The target is a Lipoyl-binding domain-containing protein from Burkholderiales, and the binder is a 79-residue minibinder.

Target sequence: MPSIPFTVTGRVIEVLVKPGDAVAAGDAVMTIESMKMEIPLEAEVAGTVAEVLVAAGQDIVEGQNAVVLE

Starting binder sequence: SRESSEEAAERVEEILRRKMEEFFREIRDYDREAGKELRKIFEETLREFRGELNEEEYLEFKREMWRRFFRLLKELLER

Predicted structure:
């Protein structure tokens, strides 16, 4: 099952998906704040969201998994 | 095979570094407005390169370029 990892250390601003949502490659699944910049976290492959592993306001690190696709 | 993703990333990283160094010479402080402008510079740089890769390659490339971008940004902020 593919996962979408964070590409940067920062904090989650907003989660844009929930379990059961379909996503396409390139779709934003959440936004992150890092170094005073708002960045989209995007899916690299299409899939259905199985689980969201983080919540808005949560501190996160590069490489940590954010979303699991099925 | 095509230019490796590493070779492409190194080439575009060099372009990005030059633009970022120029940007930092022009700003007074790195605030949220500066961050917004720098993000636009990053995205415009990647868009100029987009036509060289297929969709899947571009998404993977974009992920790698975000990593390099933040490494460069951290470096410039710490000087």
């Amino acid at each position: 099952m593919p996962s979408i990892p964070f590409t940067v250390t920062g904090r989650v601003i907003e989660v844009l998906v929930k379990p059961g949502d379909a996503v396409a490659a390139g779709d934003a699944v959440m936004t992150i704040e890092s170094m005073k910049m708002e960045i989209p976290l995007e899916a690299e492959v299409a899939g259905t969201v199985a689980e969201v592993l983080v919540a808005a306001g949560q501190d996160i690190v590069e490489g940590q998994n954010a979303v699991v696709l099925e | 095979s095509r230019e490796s993703s590493e070779e492409a990333a190194e080439r575009v990283e060099e372009i990005l570094r030059r633009k970022m160094e120029e940007f930092f010479r022009e700003i007074r402080d790195y605030d949220r407005e500066a961050g917004k402008e720098l993000r636009k510079i990053f995205e415009e740089t990647l868009r100029e390169f987009r036509g060289e890769l297929n969709e899947e390659e571009y998404l993977e490339f974009k992920r790698e370029m975000w990593r390099r971008f933040f490494r460069l940004l951290k470096e410039l902020l710490e000087r």

The structures here are computed, not measured, and every effect on binding is read from how a structure prediction model scores the interface it builds.

## Trial 1

D31 sits in a loop of the binder and R32 at the start of its second helix. What happens to the starting design with D31E + R32Q?

The modelled interface deteriorates sharply, and the starting design remains the working design. Before the change, the binder's R32 forms a salt bridge with the target's E33, while D31 only comes near the target's K36. Afterwards the model no longer places either residue against the target with any confidence. Q32 is neutral and cannot form that salt bridge, which may contribute. D31E keeps its negative charge, but the two substitutions arrive together, so neither can be blamed alone.

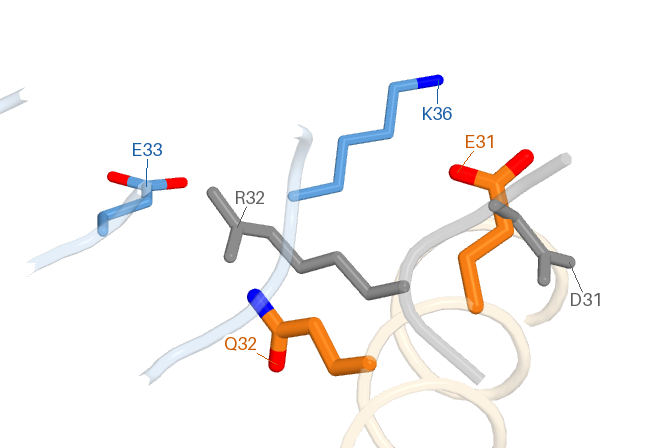
Close-up of D31E + R32Q with target residues E33 and K36; the old side chains are gray, the new ones orange and the target's residues blue. Only one of the repeated predictions is pictured each time, with dashes for its possible hydrogen bonds; the text follows the consensus of the predictions, so the two can differ.

## Trial 2

R67 lies on the binder's third helix. Does R67F, which swaps a charged side chain for an aromatic one, change the prediction?

Hardly: the modelled interface stays about level, and the substitution is not kept. R67 has only loose contact with the target's T7 and E62, and F67 finds no lasting partner at all. Elsewhere, the binder's R39 picks up packing on P40 while its F70 loses packing on M37. Since R67 contributes little contact here, losing it probably costs little.

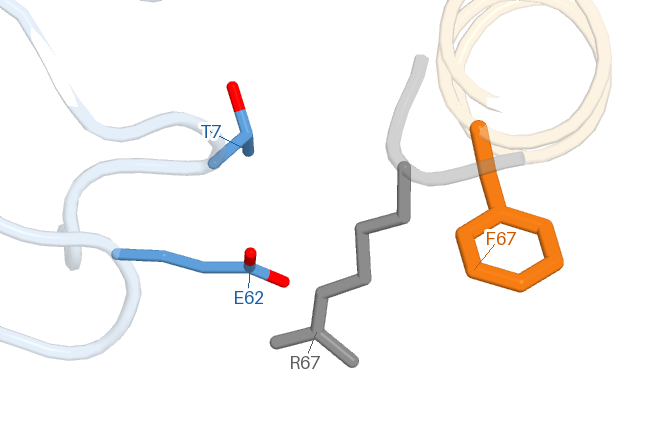
Close-up of R67F with target residues T7 and E62.

## Trial 3

Back in the loop, what does D31W do when it is made alone?

It brings a large deterioration in the modelled interface, so the working design is unchanged. D31 is only near the target's K36 to begin with, and W31 is given no dependable position against the target. Tryptophan replaces a small, negatively charged side chain with a large, neutral one, and either difference could matter. The contacts themselves do not explain so large a drop.

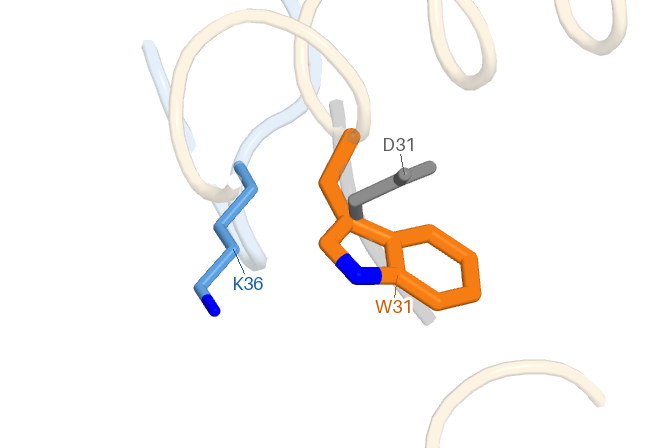
Close-up of D31W with target residue K36.

## Trial 4

F69, on the third helix, packs against the target's M37. What does F69Y do, given that it adds only a hydroxyl group?

The modelled interface becomes far worse, and F69 stays. The packing on M37 can no longer be read with confidence, because the model does not settle on a placement for Y69. The hydroxyl puts polarity beside a nonpolar methionine, which may be unwelcome in this version of the binder, but the contacts do not show why the effect is so large.

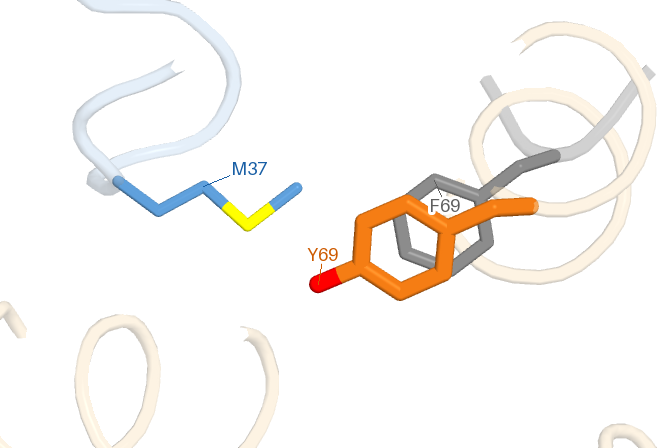
Close-up of F69Y with target residue M37.

## Trial 5

R39 is on the second helix and F70 on the third. How does the working design respond to R39K + F70H?

There is no real change in the modelled interface, and the pair is not carried forward. K39 does what R39 did: it packs on the target's M37 and E38, and its side chain hydrogen-bonds to the backbone of E38. F70 packs across V8, S34, M35, M37 and I39, whereas H70 keeps only V8 and M35 and gains a hydrogen bond to S34. That polar contact may offset some of the lost packing.

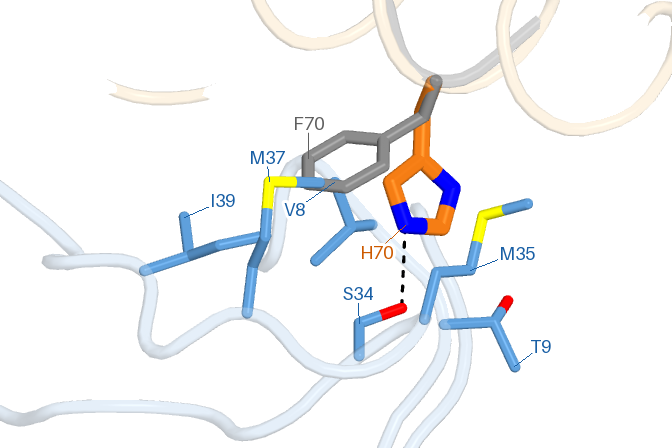
Close-up of F70H with target residues V8, T9, S34, M35, M37 and I39.

## Trial 6

What if the arginine at position 32 becomes an aromatic residue, R32W?

The modelled interface improves plainly, and R32W enters the working design. The salt bridge to the target's E33 is gone. In its place, W32 packs on E33, K36 and M37. Its broad aromatic surface probably makes up for the lost charge pairing by covering more of the target.

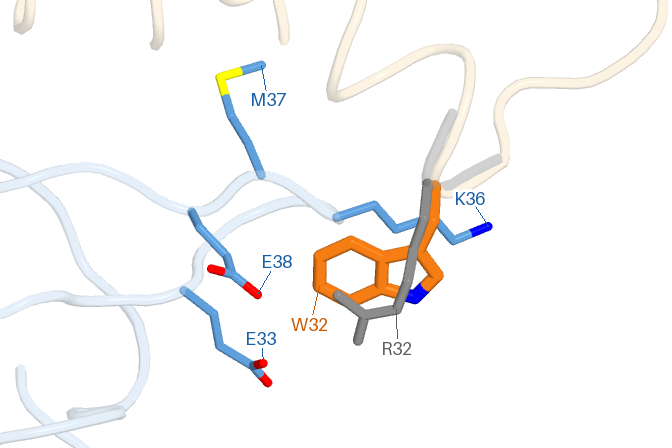
Close-up of R32W with target residues E33, K36, M37 and E38.

## Trial 7

Y30 is in the loop before the second helix, and L59 is on the third helix. With W32 in place, what does Y30M + L59F do?

The modelled interface holds about steady, and the working design keeps Y30 and L59. The binder's Y30 loses its side-chain hydrogen bond to the backbone of M35 and its own backbone hydrogen bond to K36. M30 packs on K36 and M37 instead. F59 touches the same residues as L59: A25, G26 and E44.

Around them, the binder's E55 gains packing on A25 and its E56 on V45. Its E43 comes close to the target's like-charged E42, and its R39 loses M37. The added packing may balance the lost hydrogen bonds.

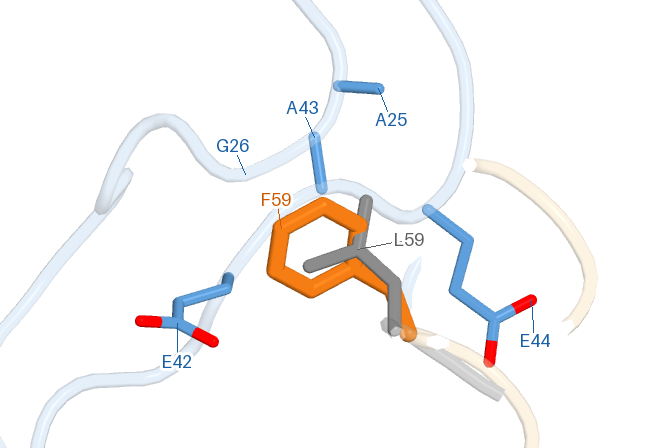
Close-up of L59F with target residues A25, G26, E42, A43 and E44.

## Trial 8

Now W32R + F70V: one substitution restores the original arginine, and the other shrinks a large aromatic residue. What is the result?

The modelled interface improves plainly, and both substitutions are carried forward. R32 recovers its salt bridge with the target's E33 but gives up the tryptophan's packing. V70 packs only on V8, where F70 also reached M35, M37 and I39. The binder's R63 gains packing on P5 and side-chain hydrogen bonds to T7 and to the backbone of P5, while R39 loses M37.

Direct packing therefore shrinks as the prediction improves. A smaller side chain may simply fit better at position 70, though the pair does not isolate this.

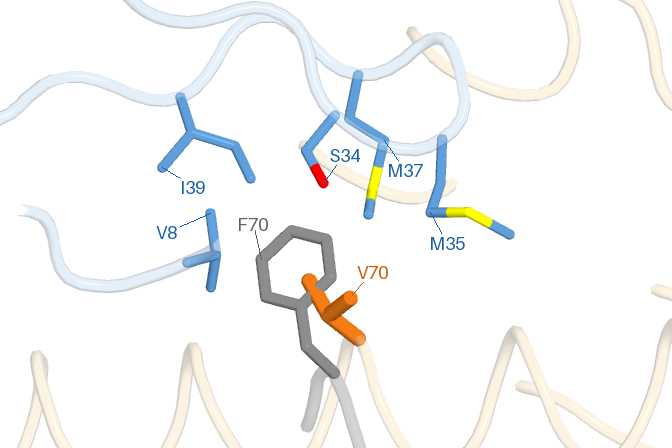
Close-up of F70V with target residues V8, S34, M35, M37 and I39.

## Trial 9

E60, on the third helix, lies near the target's E44, which is also negative. Does E60V help by removing the like charge?

The prediction barely moves, and E60 is retained. V60 has the same slight contact with E44 as before. The binder's R63 loses all its new contacts with P5 and T7, yet the modelled interface is about as good, so those contacts do not appear decisive.

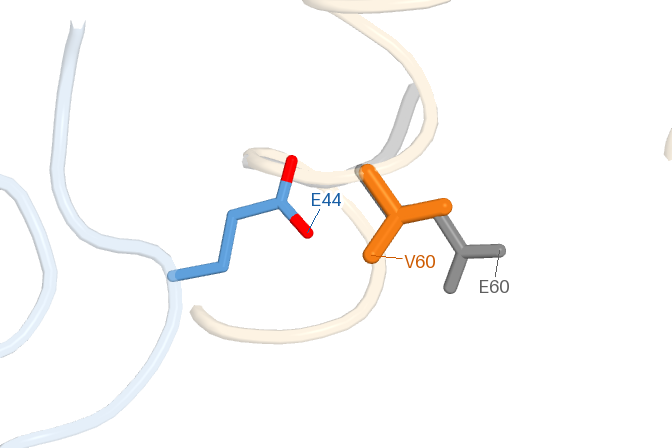
Close-up of E60V with target residue E44.

## Trial 10

Can larger aromatic side chains on the third helix do better? The test is V70W + L73F.

The modelled interface deteriorates sharply, and V70 and L73 stay. This happens even though contact grows: W70 packs on the target's V8, M35, M37 and I39 where V70 has only V8, and F73 adds M37 to the M35 that L73 already touches. R63 again loses P5 and T7. The added bulk may force a poorer fit, but the pair does not show which substitution is responsible.

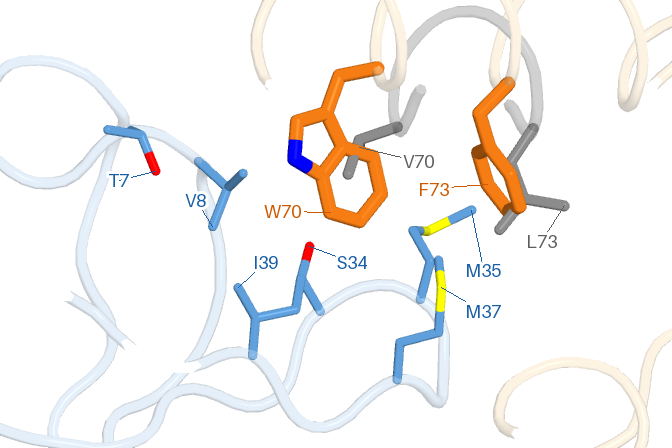
Close-up of V70W + L73F with target residues T7, V8, S34, M35, M37 and I39.

## Trial 11

What follows from R39Y + W66T, which adds an aromatic residue on the second helix and removes one from the third?

The modelled interface improves plainly, and both substitutions join the working design. R39 packs on the target's E38 and hydrogen-bonds to its backbone. Y39 gives that up and packs on M37, I39 and P40, a largely nonpolar patch that should suit an aromatic ring. W66 packs on M37 and I39, while T66 packs on T7 and I39.

Nearby, the binder's K36 gains packing and a salt bridge with the target's E38, and L73 gains M37. L59 loses E44, and R67 loses a salt bridge with E62. The credit belongs to the pair.

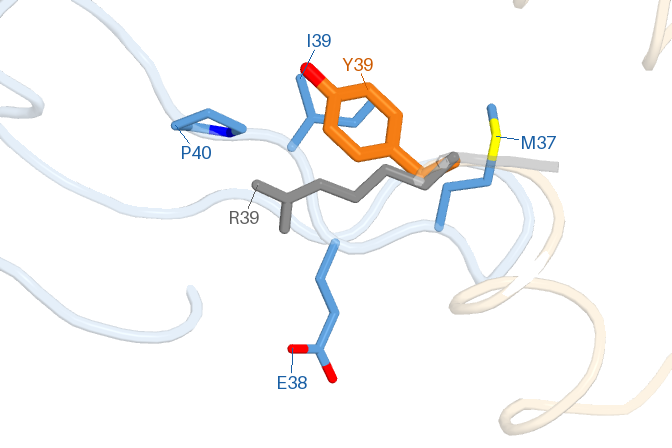
Close-up of R39Y with target residues M37, E38, I39 and P40.

## Trial 12

E55 is on the third helix, close to the target's A25 but scarcely in contact. What does E55R + L73F do?

The modelled interface deteriorates, and neither substitution is kept. R55 gains a side-chain hydrogen bond to the backbone of A25, and the binder's Y30 gains packing on M35. F73 keeps M35 but loses the M37 contact that L73 makes. That loss may contribute, though the two substitutions cannot be separated.

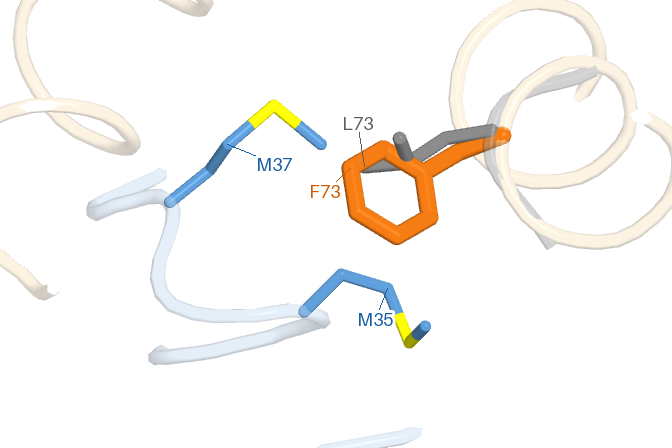
Close-up of L73F with target residues M35 and M37.

## Trial 13

What if position 70 takes a long, flexible, nonpolar side chain, in E55Y + V70M?

The result is a much worse modelled interface, and the working design stands. Y55 packs on the target's A25 and hydrogen-bonds to its backbone. M70 extends from V8 to M35, M37 and I39. The binder's L59 regains E44, and R67 regains its salt bridge with E62.

Against these gains, K36 loses its packing and salt bridge with the target's E38, and L38 loses M37. Extra size at position 70 may disturb its neighbors, but E55Y could also share the blame.

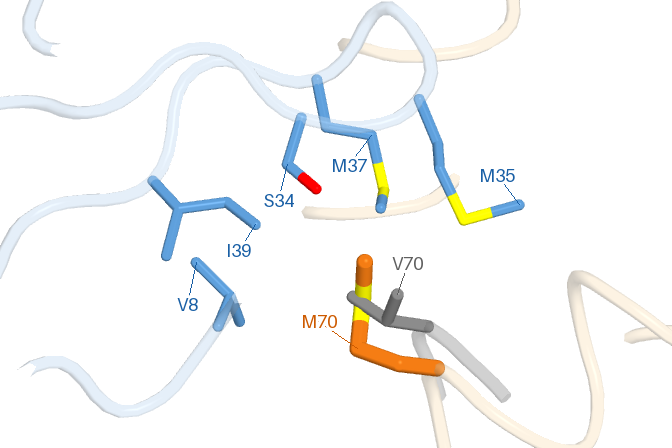
Close-up of V70M with target residues V8, S34, M35, M37 and I39.

## Trial 14

F69Y returns, now in a binder that carries Y39, T66 and V70. Is its effect the same as before?

No: this time the modelled interface is about unchanged, though F69 still stays. Y69 keeps the packing on the target's M37, and R67 gains a salt bridge with E62. The cost of the hydroxyl evidently depends on the rest of the binder, and the contacts do not say why.

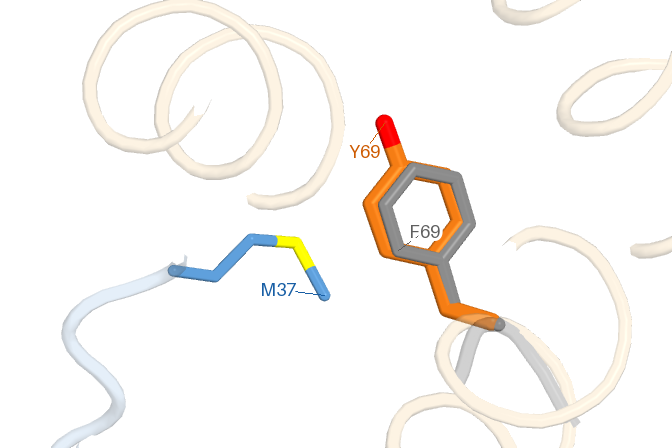
Close-up of F69Y with target residue M37.

## Trial 15

L59 packs on the target's A25 and G26. What does the shorter side chain of L59V do?

It leaves the modelled interface roughly where it was, and L59 is retained. V59 loses A25 and G26 but packs on E44, while the binder's K62 adds packing on E42. These small exchanges may cancel out.

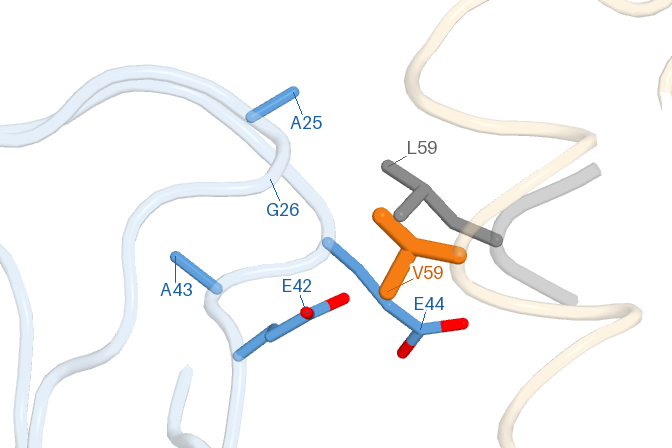
Close-up of L59V with target residues A25, G26, E42, A43 and E44.

## Trial 16

Both substitutions in D31E + R63K preserve charge. Does the interface survive them?

It does not: the modelled interface deteriorates sharply, and the working design is unchanged. K63 keeps the salt bridge with the target's E44 but loses the packing that R63 has there. E31 settles on no target residue. The binder's Y30 loses its packing on K36 and both hydrogen bonds, to M35 and K36.

R32 gains a salt bridge with the target's E14 and packing on E38, and the binder's G35 forms a backbone-to-backbone hydrogen bond with E38. The loss around Y30 may matter most, but the pair does not reveal which substitution causes it.

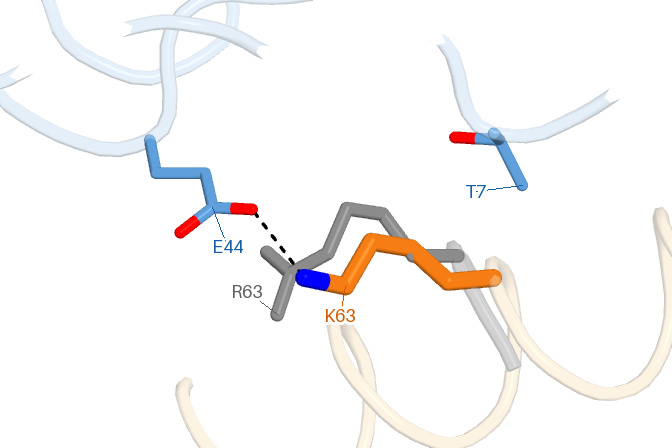
Close-up of R63K with target residues T7 and E44.

## Trial 17

Does Y39 need its hydroxyl? Y39F removes it and keeps the ring.

The modelled interface is essentially unchanged, and Y39 remains. F39 packs on the same target residues: M37, I39 and P40. The ring probably matters more here than the hydroxyl.

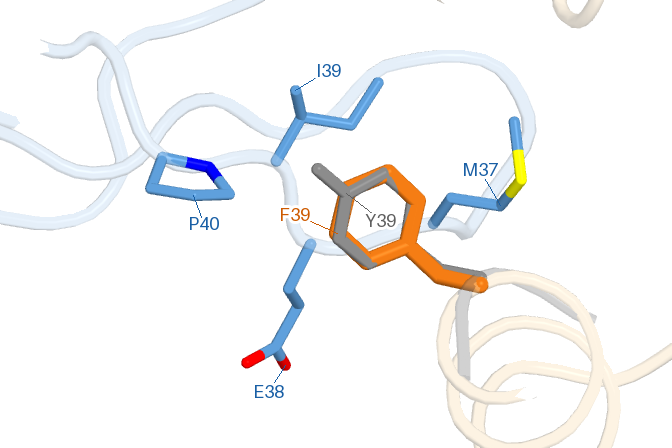
Close-up of Y39F with target residues M37, E38, I39 and P40.

## The overall best

Which design comes out ahead? It is the one formed in trial 11, which differs from the start by R39Y, W66T and F70V. Its modelled interface is far better than the starting design's, and the model is confident in it.

Final binder sequence: SRESSEEAAERVEEILRRKMEEFFREIRDYDREAGKELYKIFEETLREFRGELNEEEYLEFKREMTRRFVRLLKELLER

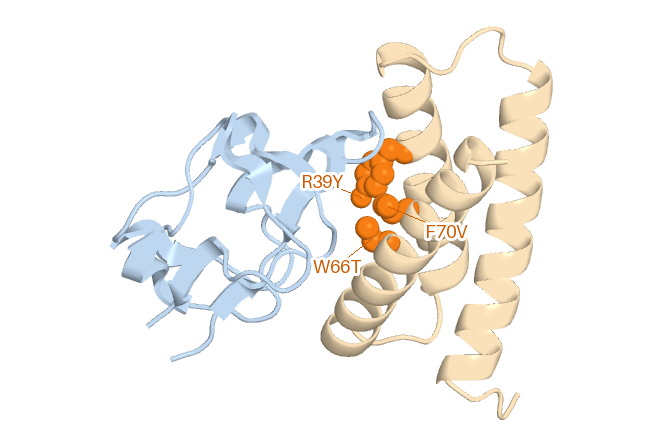
The whole final complex, with the target pale blue, the binder pale orange and the side chains that differ from the start shown as orange spheres.

## What this target wants from a binder

What do the predictions favor? First, nonpolar side chains over the target's M35, M37, I39 and P40. L38, F69 and L73 serve this surface, and position 39 suits an aromatic ring, with or without a hydroxyl. F69Y is costly in one version of the binder and neutral in another, so phenylalanine is the safer choice there.

Second, positive charge facing the target's acidic residues: R32 toward E33, K36 toward E38, K62 toward E42 and R63 toward E44. Position 32 also accepts tryptophan in one version of the binder, so packing can sometimes replace charge.

Third, restraint beside V8. Valine belongs to the best design at position 70, while tryptophan and methionine there accompany sharp losses despite touching more of the target. Each was tested alongside another substitution, so the warning against bulk is likely rather than proven. The same doubt applies to L73F, which appears only in pairs that do worse.

Finally, D31 is best left alone. D31W is harmful by itself, and D31E appears only in pairs that fail. Y30 offers hydrogen bonds to M35 and K36, though methionine is tolerated in one pair. Position 59 is forgiving among nonpolar side chains. Across all these positions, more contact does not reliably mean a better predicted interface.